Q: The target is a bacterial restriction endonuclease subunit S, possibly just one domain of it. The site is largely helical, with greasy side chains lying among charged and polar ones. How does a minibinder cover the former without stranding the latter?

A: Comparing variants offers clues. Every structure and outcome here is a computed prediction, with no laboratory measurement behind it.

Q: The target sequence is: MERRIDDELPFEIPENWCWCRLGTIAAVLGGKRIPAGRKLTECNTGHVYIRVSDMTDGGVSTDRLLYVPEDIYPSISKYIINKADVFITVAGTIGRVGKIPDELDGANLTENADRLVLAVVNQDWLIKVLQSGMIQEQIAEATTQVGQPKLAIVRIERFLIPLPPLHEQERIVSAINTTLSIVQKL

The starting binder, 68 residues long, is: MSEAVKTIYYLLFIFNEEAGELLMELLEDAKKNGKGIEKLQQLKEAFKEYPDDIFEKAFDELIEEIEK

The two are predicted to dock like this:
């Protein structure tokens, strides 16, 4: 029997959608480690550093935030994540996806996560698609086993994404949230 | 199953497997035991505000199938 075409291609999508690579709708940028020999502080310097341990599926816990000391902040100040971005963890815990709360806008981002800067796509929709089994399988396949497993930026850029029109993205997110609320009695 | 119903099932399941699985459980309970029809009516009502939305149309058809 010839190869099964449906097994090699994603599922069927509506005519007005398209398949795209994530790198065409988002810029993938790394975070930054603090300098060797230095430590984050519990004292609020105004410079939040978001660690993988702070990240949840969908968001960030603010219970135990750490901060960048003032004297080292200039050296890493450009490695940030904004409230409009999406994060994905790439080392330690791989494949955790979410966004940051508004109050953490511009926080520094760990080297163990990547920042996705979105072009003309709905943020919540992209988080849903990246959390899906379809993408999580691509993450598992892309993860190296040699030495220190890490999800490379080029692999993230190659994720195959079913892309609806922008208004449909908003409707899909609403439909998912409504369905979960009603069926789960949330 | 109509094309609209198939579309909503696949699209919901594609983006959120939990939501898709819960919907399928609700459908099975409604068909077998008459349970959860109230939740399905709530879904239909919620999706009425999106008349050109494929989800609302598919839920209308889904409920019609369940109501025999």
């Amino acid at each position: 029997m010839e190869r099964r075409i449906d097994d090699e291609l994603p599922f069927e999508i509506p005519e007005n959608w398209c398949w795209c690579r994530l790198g065409t709708i988002a810029a993938v940028l790394g975070g930054k480690r603090i300098p060797a020999g230095r430590k984050l502080t519990e004292c609020n310097t105004g410079h939040v550093y978001i660690r993988v341990s702070d990240m949840t599926d969908g968001g960030v816990s603010t219970d135990r935030l750490l901060y960048v000391p003032e004297d080292i902040y200039p050296s890493i100040s450009k490695y940030i994540i904004n409230k409009a971005d999406v994060f994905i963890t790439v080392a330690g815990t791989i494949g955790r996806v979410g966004k940051i709360p508004d109050e953490l806008d511009g926080a520094n981002l760990t080297e163990n996560a990547d920042r996705l800067v979105l072009a003309v796509v709905n943020q919540d929709w992209l988080i849903k698609v990246l959390q899906s089994g379809m993408i999580q399988e691509q993450i598992a396949e892309a993860t190296t086993q040699v030495g220190q497993p890490k999800l490379a930026i080029v692999r993230i850029e190659r994720f195959l994404i079913p892309l609806p029109p922008l208004h449909e993205q908003e409707r899909i997110v609403s439909a998912i949230n409504t369905t979960l609320s009603i069926v789960q009695k949330l | 199953m109509s094309e609209a119903v198939k579309t909503i099932y696949y699209l919901l399941f594609i983006f959120n497997e939990e939501a898709g699985e819960l919907l399928m459980e609700l459908l099975e309970d409604a068909k077998k035991n008459g349970k959860g029809i109230e939740k399905l009516q709530q879904l239909k009502e919620a999706f009425k505000e999106y008349p050109d939305d494929i989800f609302e149309k598919a839920f209308d058809e889904l409920i019609e199938e369940i109501e025999k």

Binder Ala19 rests on target Leu180, and binder Leu22 on target Val183 and Gln184, both from helix 2. Does A19R with L22F improve affinity?

A: No, predicted affinity drops, and no reliable pose emerges. Two larger side chains may crowd the target helix, though neither can be blamed alone.

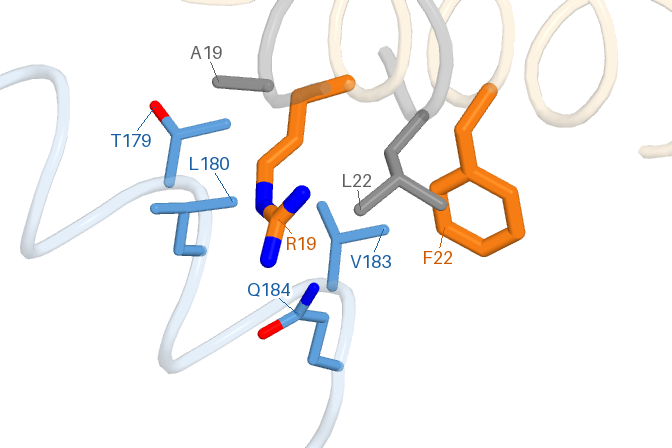
A19R and L22F laid onto the earlier pose near target Leu180, Val183 and Gln184, with old side chains gray, new ones orange and target residues blue. Only one of the repeated predictions is pictured each time, with dashes for its possible hydrogen bonds; the text goes by what most predictions agree on, which may be fewer bonds.

Q: Binder Ile14, in helix 1, lies against target Phe11. True or false: I14D changes binding very little.

A: False; predicted binding deteriorates. The pose is uncertain, but a carboxylate is probably a poor partner for an aromatic ring.

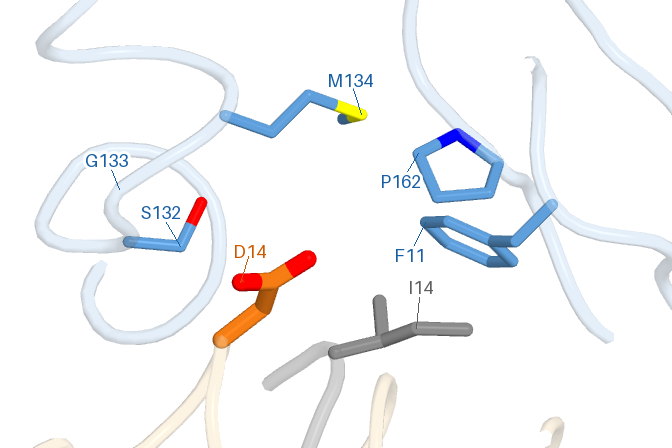
I14D near target Phe11, Met134 and Pro162.

Q: Binder Ile54, in helix 4, has no stable target contact. Is I54V enhancing, neutral or detrimental?

A: Neutral in the prediction, though without a trustworthy pose. Losing one carbon here plausibly costs little.

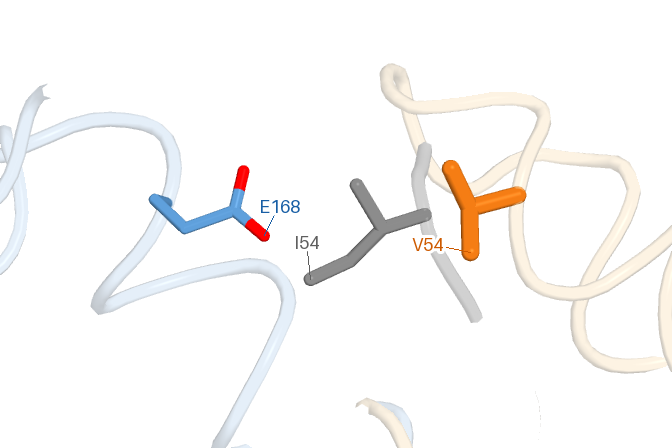
I54V laid onto the earlier pose near target Glu168.

Q: Binder Asn16, in the loop after helix 1, touches target Ile176. Does N16V raise affinity?

A: No, modelled affinity falls, with no dependable pose. Asparagine can adopt backbone shapes that branched valine resists, which may matter in this turn.

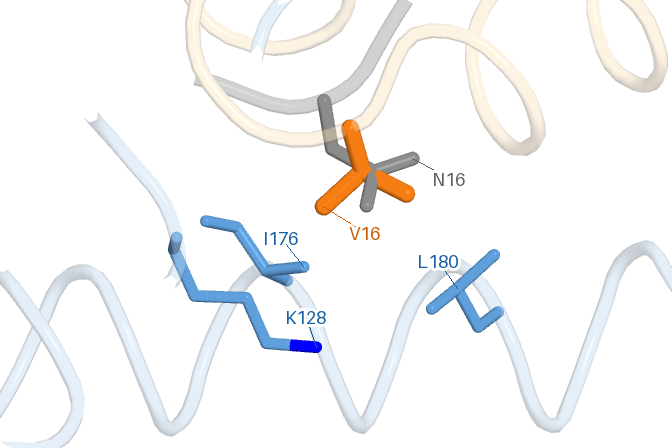
N16V near target Lys128, Ile176 and Leu180.

Q: True or false: N16F, at that same contact with target Ile176, leaves binding much as it is.

A: False; binding is predicted to weaken, and the pose is again uncertain. Both hydrophobic replacements fare worse, suggesting that asparagine's polarity or turn geometry matters more than extra grease.

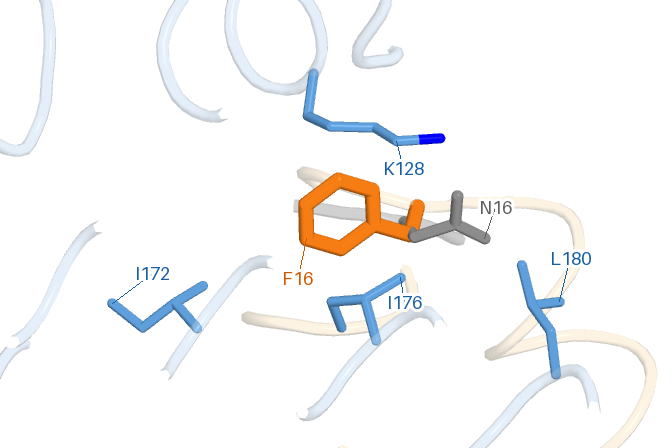
N16F near target Lys128, Ile172 and Ile176.

Q: Binder Glu17, in helix 2, grazes target Gly133, while binder Leu43, in helix 3, presses on target Thr179 and Ile182. How would you classify E17S with L43F?

A: Detrimental, by prediction, with no settled pose. The ring may be too bulky, but the serine could also be responsible.

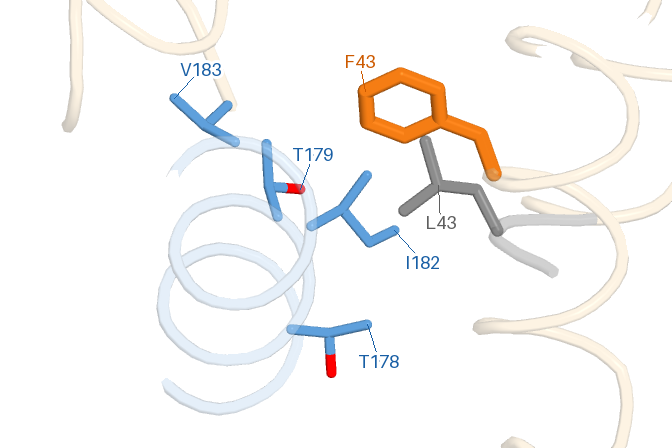
L43F near target Thr178, Thr179 and Ile182.

Q: Does L22K, replacing the binder leucine against target Val183 and Gln184, improve affinity?

A: No, predicted affinity holds steady, although the pose is doubtful. Lysine's carbon chain might stand in for leucine while its charge reaches water.

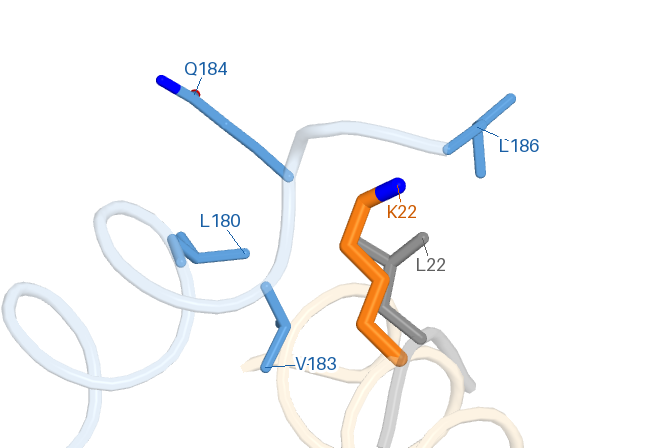
L22K near target Leu180, Val183 and Gln184.

Q: Binder Ala19 meets target Leu180, and binder Leu43 meets target Thr179 and Ile182. True or false: A19M with L43H makes little difference.

A: False; computed binding worsens, and no convincing pose appears. Methionine may lack room, or histidine may be too polar for this patch.

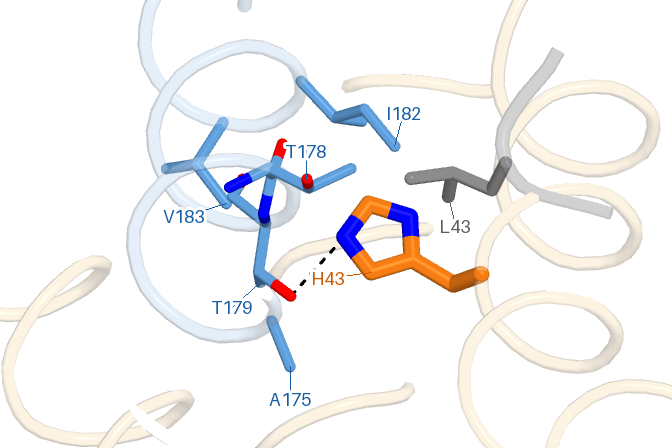
L43H near target Thr178, Thr179 and Ile182.

Q: Binder Leu12, in helix 1, contacts target Ile176 and Thr179, while the binder's loop residue Pro51 makes no lasting contact. What is the effect of L12I with P51G?

A: Enhancing, as predicted, so this becomes the best design so far. Binder Ile12 sits against target Ala175, Gly51 stays clear of the target, and binder Tyr50 loses its hydrogen bond to target Ser174. The contacts don't explain the gain; a better helix fit or a more flexible loop might.

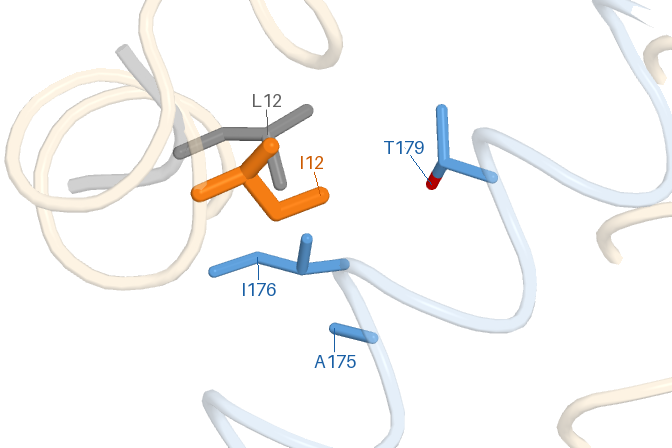
L12I near target Ala175, Ile176 and Thr179.

Q: In that design, binder Glu3 in helix 1 has no regular target contact, and binder Ala19 touches target Thr179 and Leu180. Does E3K with A19V strengthen binding?

A: No, predicted affinity drops sharply, leaving no reliable pose. Every variant that enlarges binder Ala19 has fared worse, hinting at tight space, but each carries a second mutation.

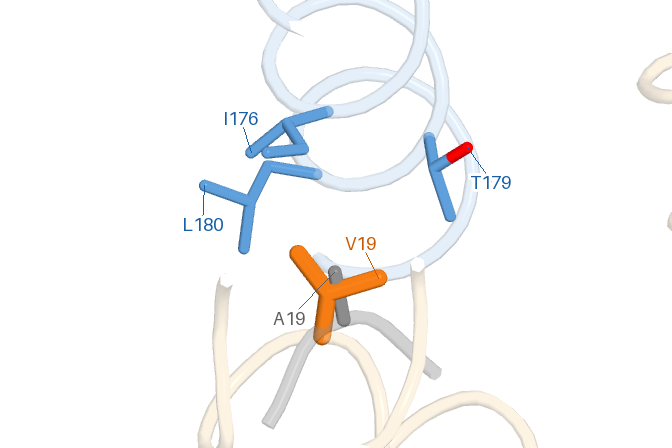
A19V near target Ile176, Thr179 and Leu180.

Q: Binder Glu17 brushes target Gly133, and binder Leu43 now spans target Thr178, Thr179 and Ile182. True or false: E17D with L43I changes binding very little.

A: True, in the prediction, and neither is kept. Binder Asp17 still grazes target Gly133, while binder Ile43 retains only target Ile182. Preserving each side chain's chemical character may be enough.

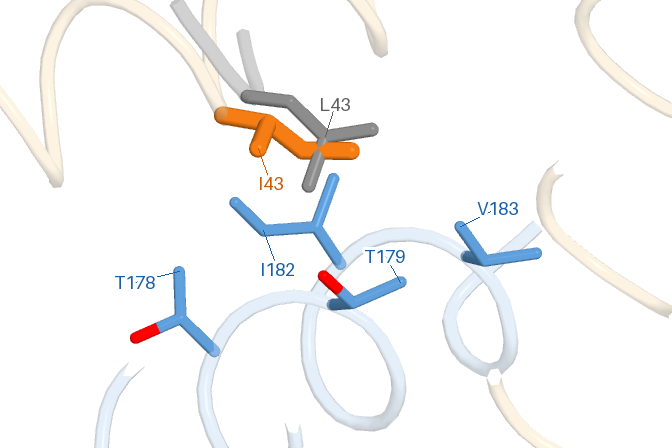
L43I near target Thr178, Thr179 and Ile182.

Q: Binder Phe47, in helix 3, covers target Ala175 and Thr178, and the binder's loop residue Asp52 forms a salt bridge with target Arg171. Where does F47Q with D52I fall?

A: It is predicted to be strongly detrimental, with no credible pose. The pair removes both an aromatic contact and a complementary charge, and either loss could matter.

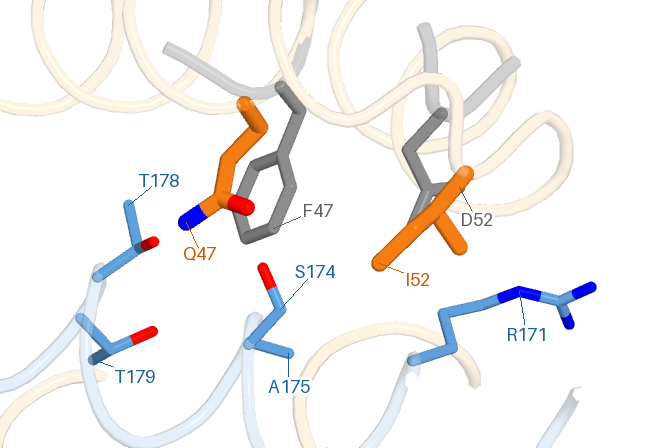
F47Q and D52I laid onto the earlier pose near target Arg171, Ala175 and Thr178.

Q: Binder Leu11, in helix 1, nestles against target Trp17 and Ile172, and binder Gln42, in helix 3, against target Ile182. Does L11F with Q42E improve affinity?

A: Yes, predicted affinity improves, and both carry forward. Binder Phe11 keeps the leucine's partners and also reaches target Glu168 and Arg171, while binder Glu42 stays on target Ile182. Binder Glu17 gains a hydrogen bond to the backbone of target Gly133, and binder Leu22 leaves target Val183. The ring's broader coverage may help, but its effect isn't isolated.

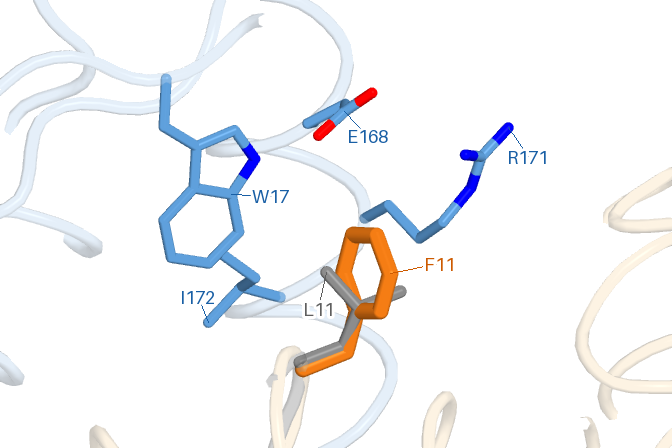
L11F near target Trp17, Glu168, Arg171 and Ile172.

Q: Binder Tyr50, in helix 3, now leans on target Thr178. True or false: compared with the best design so far, Y50L changes binding very little.

A: False; predicted binding improves greatly, and the mutation stays. Binder Leu50 only skims target Ser174 and Thr178, and binder Phe55 loses contact with target Arg171. These contacts don't account for the gain. Perhaps removing a bulky ring whose hydroxyl has lost its target partner lets the helices settle.

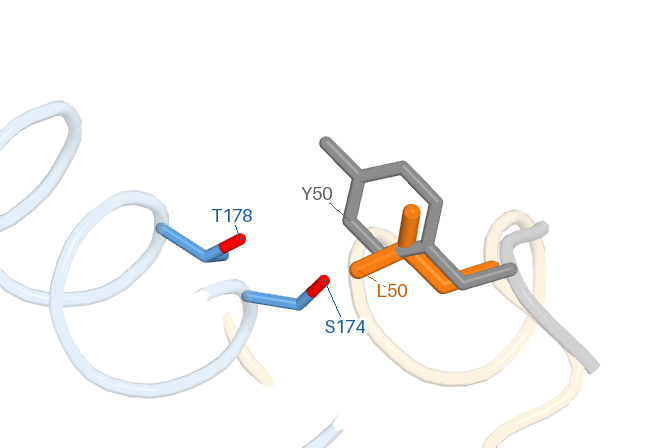
Y50L near target Ser174 and Thr178.

Q: Binder Ile14 now contacts target Phe11 and Trp17, and binder Ile54 contacts target Arg171. Is I14P with I54A enhancing, neutral or detrimental?

A: Detrimental, according to the prediction. Binder Pro14 keeps only target Phe11, and binder Ala54 scarcely reaches target Arg171. Binder Tyr10 loses target Trp17 and its hydrogen bond to the backbone of target Glu12, while binder Phe15 loses target Met134. Proline may distort helix 1, though the shorter alanine could contribute.

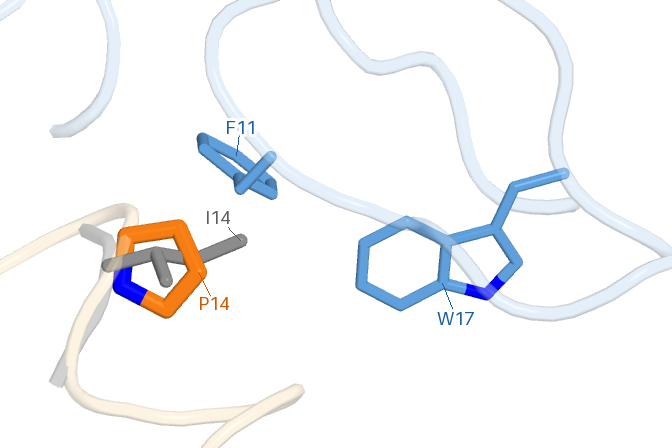
I14P near target Phe11 and Trp17.

Q: Which design is best overall?

A: The one carrying L11F, L12I, Q42E, Y50L and P51G. It has a confidently modelled interface and far better predicted binding than the start.

Its sequence is: MSEAVKTIYYFIFIFNEEAGELLMELLEDAKKNGKGIEKLQELKEAFKELGDDIFEKAFDELIEEIEK

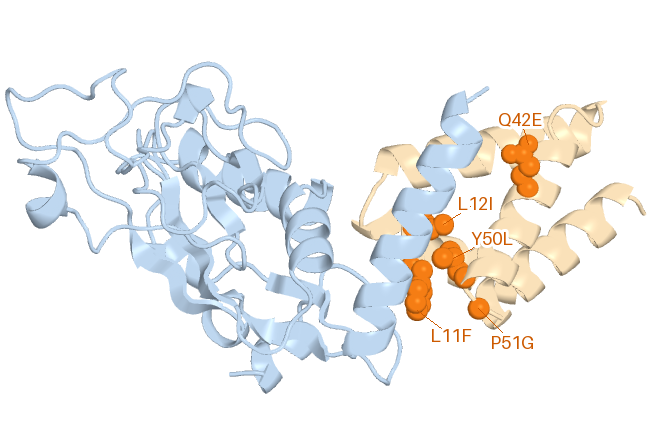
The final complex, with the target pale blue, the binder pale orange and side chains that differ from the start as orange spheres.

Q: What does this target want from a binder?

A: The predictions favor a hydrophobic face on helix 1. Binder Phe15 lies among target Trp17, Trp125, Val129, Met134, Pro162 and Ile172, flanked by an aromatic ring at binder position 11 and isoleucines at 12 and 14. Along the target's long helix, they favor small Ala19, aliphatic Leu43 and aromatic Phe47 on the binder, with leucine over tyrosine at 50. The favored polar residues are binder Asn16 in the turn, an acid at 17 near target Gly133, and binder Asp52 paired with target Arg171.

The clearest things to avoid are aspartate at binder position 14 and valine or phenylalanine at 16. Paired mutations also caution against proline at 14, bulk at 19, rings at 43, and giving up the binder's Phe47 and Asp52 together.